The target was an archaeal protein from the TACK group, annotated as containing a tetrapyrrole biosynthesis glutamyl-tRNA reductase dimerisation domain. The site lay across its helices, where hydrophobic side chains sat among charged and polar ones, and the binder was a 118-residue nanobody.

Target sequence: MLIIQCISVQQTLLKEIEESRTWIDREKEETTYKRDLQKRIELINWVLENMKNPDIQPCPLIESKMNEIIDKINQTDSILKADKLHSELRILDWILYQVCINEK

Starting nanobody: QVQLQESGGGLVQAGGSLRLSCAASGSTSSIHYAGWYRQAPGKEREFVAAIYINGLTVYADSVKGRFTISRDNAKNTVYLQMNSLKPEDTAVYYCAVQHALNRFYEYWGQGTQVTVSS

The predicted pose of the binder on its target:
């Protein structure tokens, strides 16, 4: 992995974490919006931690996580649980784009 | 700004087929996430199908095997092929897309009516 390309992606991901933290700090109640922002931070941090390991290929990792979530959606009857899982997929889809598709 | 134009709705007899289209304009970037939702009178909007940037698809249990979501990135258009239609599929269908440059924001179409008669 080229260090210059990694730095650009890392900066984009870190910027999204910082902005999500700012919005979380403004949200005084435990809302669905606040929980979505917390999940964004959680998933982005998960990807950043795995990218520190040179033996891990981040694109297959992210895609595998998306497949796990799709399986969970297919197994649940709960509308509320399914909505949360769909939100996680949209977050991972954005991360997959940043890490694996968006080339400078 | 992304603008969505939905088409393909209408009246069809049970057992019939329709193909919905959702064309995106006003942006040169590829559609990231695309989804179809529907809302019947007196009911909450419900998920129908989604397609992600890597081609993965997800379907509601009520439409699996009957509906197929697809995408033509060259045309910035998302399709929903609806086969074996039932009166229970009667609803306003909305497409929603997430543009790659937007921070998880979704854009929604105005909706297209699908009516399935007995």
């Amino acid at each position: 992995m080229l260090i210059i390309q990694c730095i650009s992606v890392q900066q984009t991901l870190l910027k999204e974490i910082e902005e999500s933290r700012t919005w979380i700090d403004r949200e005084k109640e435990e809302t669905t919006y606040k929980r979505d922002l917390q999940k964004r931070i959680e998933l982005i941090n998960w990807v950043l931690e795995n990218m520190k390991n040179p033996d891990i290929q981040p694109c297959p990792l992210i895609e595998s996580k998306m497949n796990e979530i799709i399986d969970k959606i297919n197994q649940t009857d709960s509308i509320l649980k399914a909505d949360k899982l769909h939100s996680e997929l949209r977050i991972l889809d954005w991360i997959l784009y940043q890490v694996c598709i968006n080339e400078k | 700004q992304v603008q969505l134009q939905e088409s393909g709705g209408g009246l069809v007899q049970a057992g019939g087929s329709l193909r919905l289209s959702c064309a995106a304009s006003g942006s040169t970037s590829s559609i990231h996430y695309a989804g179809w939702y529907r809302q019947a009178p007196g009911k909450e909007r419900e998920f129908v199908a989604a397609i992600y940037i890597n081609g993965l698809t997800v379907y509601a249990d009520s439409v699996k095997g009957r509906f197929t979501i697809s995408r033509d990135n060259a045309k910035n258009t998302v399709y929903l092929q609806m086969n074996s239609l039932k009166p229970e599929d009667t609803a306003v269908y909305y497409c929603a897309v997430q543009h790659a440059l937007n921070r998880f924001y979704e854009y929604w179409g105005q909706g297209t009516q699908v009516t399935v008669s007995s």

None of these binders was made or tested; every structure and outcome was computed. Residues are numbered sequentially along each chain, not by an antibody scheme. Each design was built on the best so far, called the incumbent, and compared with it.

With R103→N in CDR3, the nanobody's predicted association with the target improved. The arginine had formed salt bridges with target E16 and E19, whereas the asparagine only grazed target W94. Elsewhere, binder I53 gained contact with target L96. The contacts did not readily explain why giving up salt bridges helped, but this design became the incumbent.

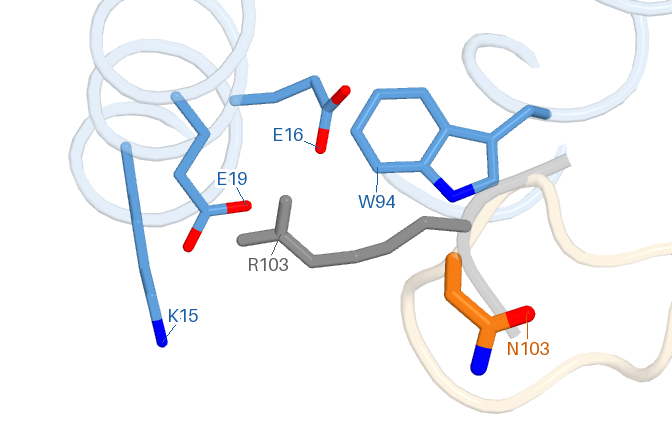
R103→N beside target K15, E16, E19 and W94, with the old side chain gray, the new one orange and target residues blue. Only one of the repeated predictions is pictured each time, with dashes for its possible hydrogen bonds; only those that persist from model to model count as bonds in the text.

Grafting N103→V onto the incumbent loosened its modelled grip. Valine made a backbone hydrogen bond to target W94, and binder H32 gained packing against target D93. Those additions did not account for the decline, though a branched, nonpolar side chain may have suited this loop position less well. N103 stayed.

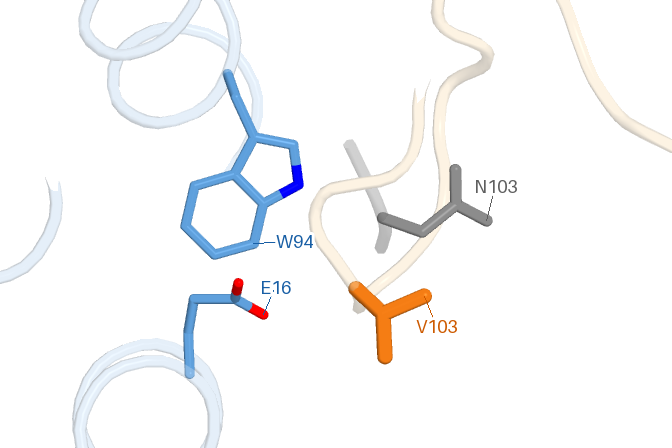
N103→V beside target E16 and W94.

Predicted binding after I53→D/N102→Y was much weaker, and the nanobody could not be placed reliably. In CDR2, I53 had rested against target D93, L96 and I101, while CDR3's N102 had no consistent partner. Putting a negative charge beside D93 and those hydrophobic residues was a plausible cause, but the tyrosine could also have contributed.

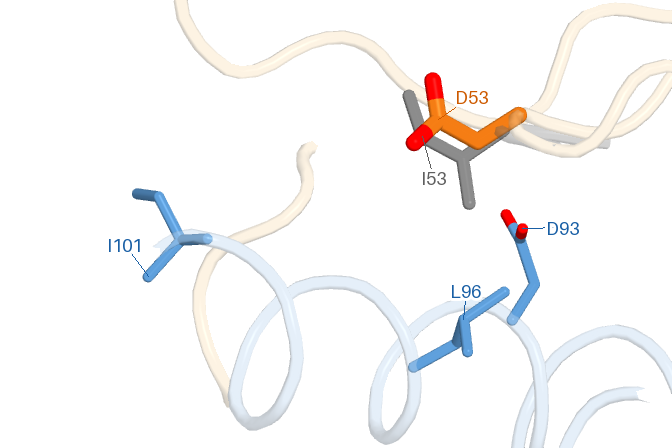
I53→D beside target D93, L96 and I101.

When N103→L/F104→V went into CDR3, expected affinity fell sharply. The phenylalanine had lain against target E16, R40, I91 and W94; valine merely brushed R40 and the target's own Y33. Leucine picked up E16, R40 and W94, yet apparently could not stand in for the missing ring. Neither edit was tried alone, and neither was kept.

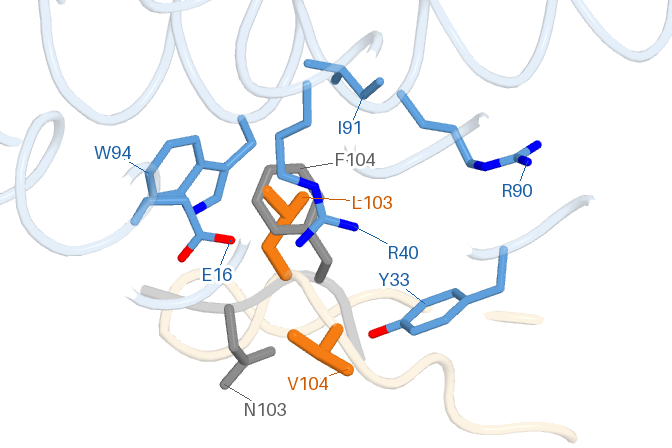
N103→L/F104→V among target E16, Y33, R40, R90, I91 and W94.

The Y33→E/Q98→S design had far lower predicted affinity than the incumbent. In CDR1, glutamate still leaned on target R90 as tyrosine had, but in CDR3, serine lost glutamine's faint contact with it. Binder Y52 also let go of R90, and binder I53 of target L96. An opposite charge beside the arginine was evidently not enough to carry this pair.

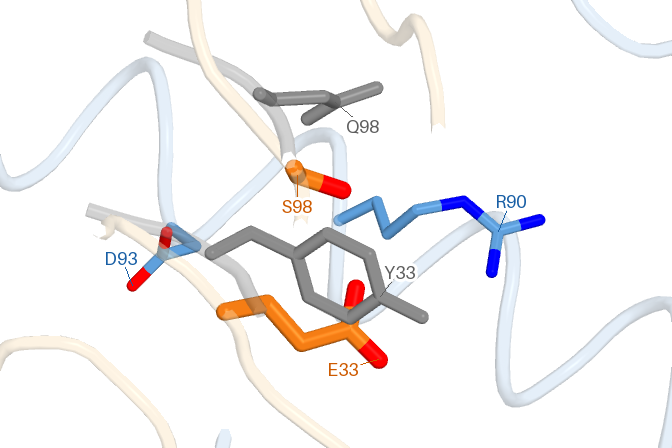
Y33→E/Q98→S beside target R90 and D93.

The computed interface for Y33→N/L56→M was likely about as good as the incumbent's. Asparagine traded packing on target R90 for packing and a hydrogen bond with D93. In CDR2, the longer methionine kept leucine's contacts with target M66, N67 and I70 and also reached E63. With no net gain, the incumbent stayed.

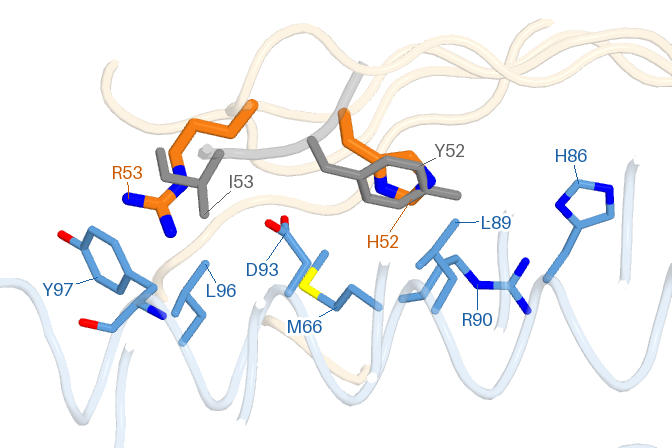
Y52→H/I53→R among target M66, H86, L89, R90, D93, L96 and Y97.

That accounting skipped a design made just before Y33→N/L56→M, on the same incumbent. With Y52→H/I53→R in CDR2, predicted association deteriorated badly, leaving no dependable binding pose. Y52 had covered target M66, L89, R90 and D93, next to I53's largely hydrophobic patch. Both replacements were more polar and may have fitted that surface poorly, but their effects could not be separated.

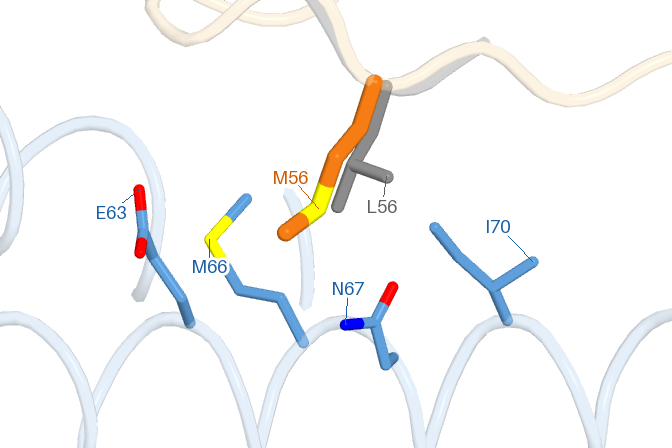
L56→M beside target E63, M66, N67 and I70.

Grafting Y33→G onto the incumbent left its modelled grip about unchanged. The ring's contact with target R90 vanished, and glycine hydrogen-bonded through its backbone to D93. Binder E106 gained packing on R90, while binder F104 exchanged target I91 for L37. The tyrosine side chain thus seemed dispensable, although the edit was not adopted.

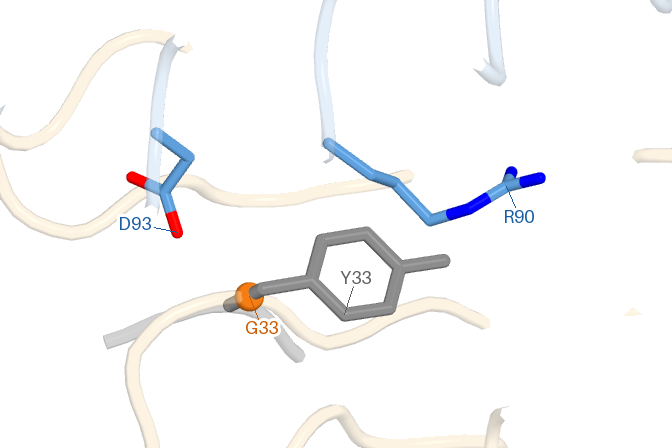
Y33→G beside target R90 and D93.

Predicted binding after Y52→F was about the same. Phenylalanine kept target M66, L89 and D93 but no longer touched R90, suggesting that the hydroxyl added little. The incumbent was retained.

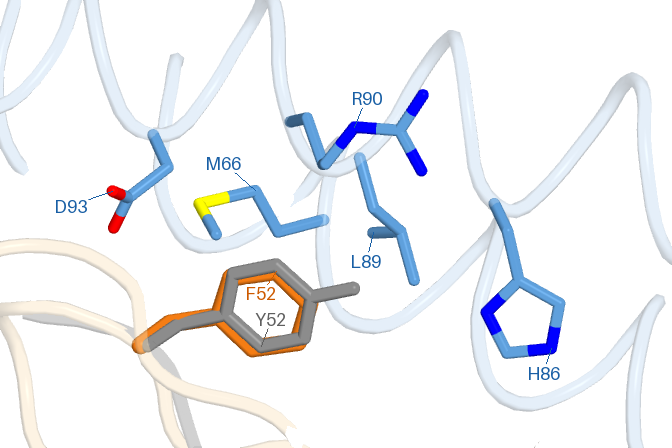
Y52→F among target M66, H86, L89, R90 and D93.

When Y52→F/L56→Q went into the binder, expected affinity fell. F52 made the same contacts as it had alone. Glutamine hydrogen-bonded to target N67 and stayed against I70, but gave up leucine's packing on M66 and N67. Since Y52→F alone was neutral, the likely cost was exchanging nonpolar coverage for a hydrogen bond that water could also supply.

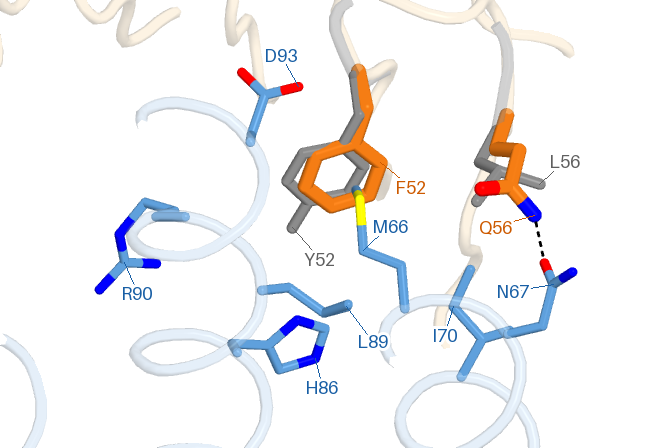
Y52→F/L56→Q among target M66, N67, I70, H86, L89, R90 and D93.

The Y52→F/V58→L design had higher predicted affinity and became the incumbent. In CDR2, valine had touched target I70 and H86; the longer leucine touched I73 and H86. Binder Y33 gained a hydrogen bond to H86, and binder H32 packed against target D93. F52 behaved as before, so the benefit probably came from leucine fitting this patch better.

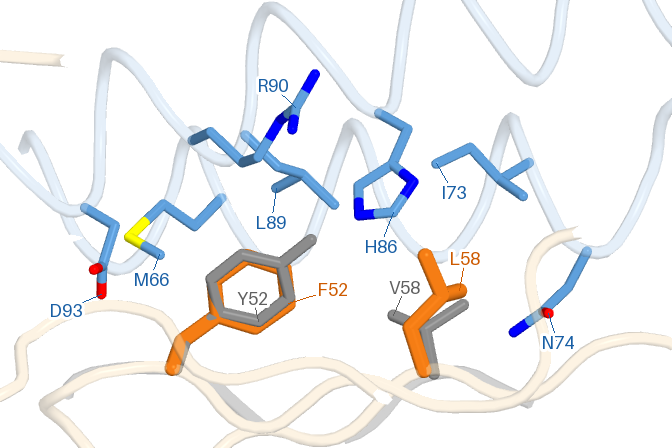
Y52→F/V58→L among target M66, I73, N74, H86, L89, R90 and D93.

The computed interface for H32→I/E106→D was likely better than the incumbent's, and both edits were carried forward. In CDR1, isoleucine kept histidine's packing on target D93, W94 and Y97 without its hydrogen bond to D93; binder Y33 also lost a backbone bond to that residue. In CDR3, the shorter aspartate preserved the salt bridge with target R90. Either a nonpolar partner for the aromatic rings or a less flexible salt bridge might have helped.

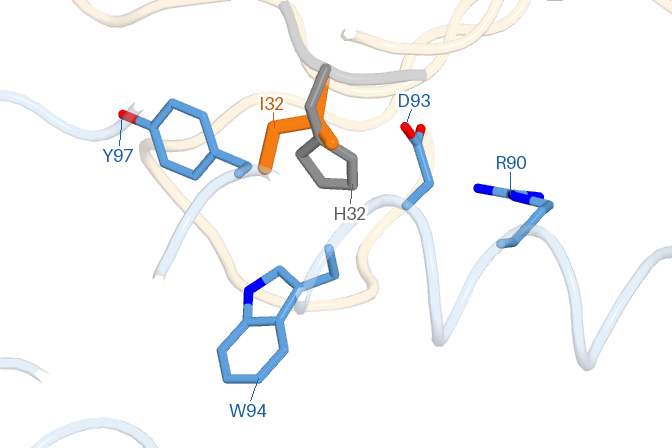
H32→I beside target R90, D93, W94 and Y97.

With I32→N, predicted association deteriorated. Asparagine held on to target Y97 but not D93 or W94. Binder I53 lost target Y97 and binder N103 lost W94, although binder Y33 regained its backbone bond to D93 and binder F52 reached target R90. Position 32 seemed to need the broader packing that both histidine and isoleucine had provided, and I32 stayed.

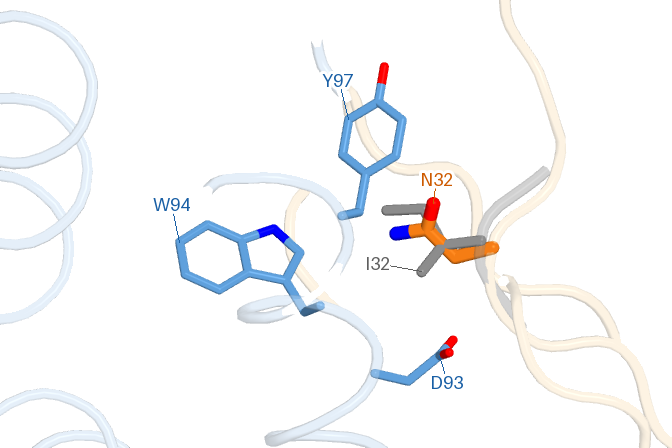
I32→N beside target D93, W94 and Y97.

Grafting L58→M onto the incumbent loosened its modelled grip. Methionine kept target I73 and H86 and even added L89, so lost contacts were not the explanation. Its more flexible chain may have been costlier to hold in place. Leucine remained.

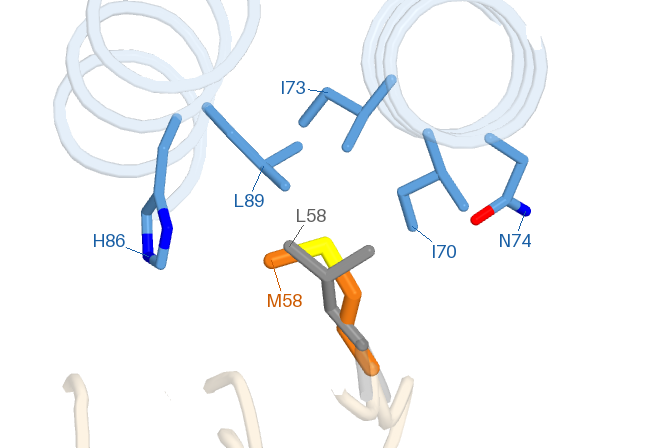
L58→M among target I70, I73, N74, H86 and L89.

Predicted binding after F52→W/F104→Y was much weaker, and no trustworthy pose emerged. F52 had fitted against target M66, L89 and D93, and F104 against E16, R40, I91 and W94. Both replacements were aromatic but larger, so crowding at either position was a possible cause.

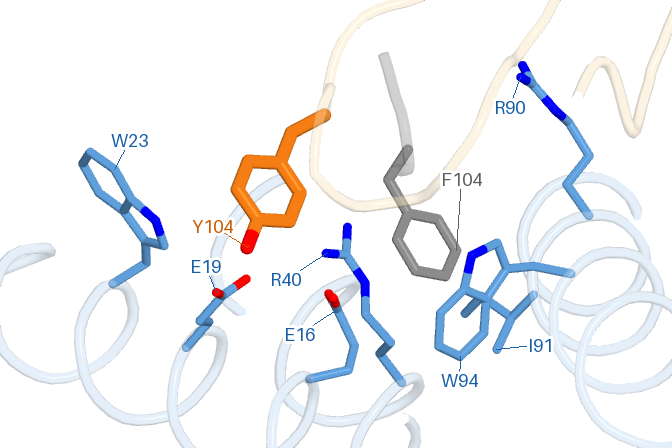
F104→Y, laid onto the incumbent's pose, among target E16, E19, W23, R40, R90, I91 and W94.

When I53→G/N54→H went into CDR2, expected affinity fell sharply. Glycine kept the backbone hydrogen bond to target D93 but shed isoleucine's packing on D93, L96, Y97 and I101. Histidine still touched target L96 but lost asparagine's hydrogen bond to E63. Contacts shifted elsewhere too, and new hydrogen bonds from binder A100 and N103 to target W94 and E19, respectively, apparently did not compensate. Neither edit was kept.

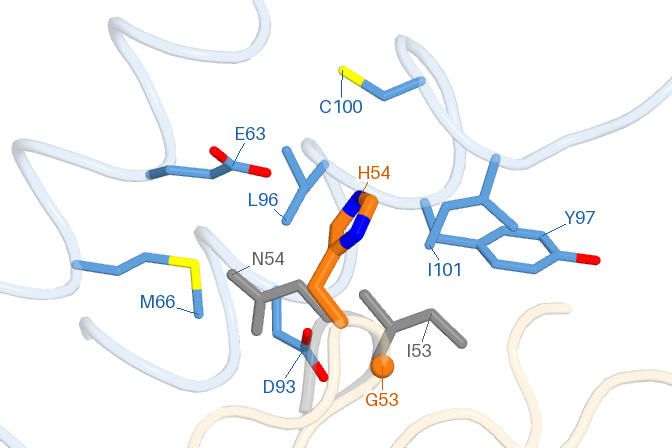
I53→G/N54→H among target E63, M66, D93, L96, Y97, C100 and I101.

The best design overall carried H32→I/Y52→F/V58→L/R103→N/E106→D. It was predicted to bind far better than the starting nanobody, with a confidently modelled interface.

Final sequence: QVQLQESGGGLVQAGGSLRLSCAASGSTSSIIYAGWYRQAPGKEREFVAAIFINGLTLYADSVKGRFTISRDNAKNTVYLQMNSLKPEDTAVYYCAVQHALNNFYDYWGQGTQVTVSS

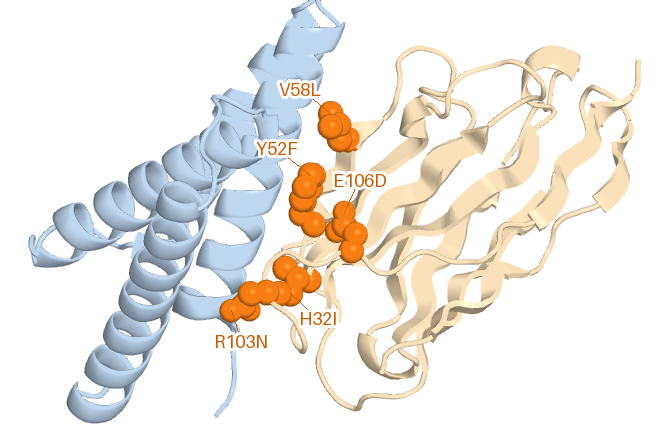
The final complex, with the target pale blue, the binder pale orange and side chains that differ from the start as orange spheres.

For this target, the predictions favored well-fitted hydrophobic side chains across the CDRs. In CDR2, that meant F52 against target M66 and L89, I53 against L96, Y97 and I101, L56 against N67 and I70, and leucine rather than valine or methionine at 58, against I73 and H86. Binder I32 covered target W94 and Y97, while binder F104 laid its ring against E16, R40, I91 and W94.

Around that core, the favored design used short polar residues: binder N54 bonded to target E63, N103 to E16 and W94, and D106 formed a salt bridge with R90. Binder position 33 tolerated even glycine. The predictions argued against asparagine at 32, glutamine at 56 and valine at 103, and most strongly against paired edits that charged or removed the side chain at 53, resized the rings at 52 and 104, or combined glutamate at 33 with serine at 98. An extra hydrogen bond or contact was not, by itself, a reliable sign of better predicted binding.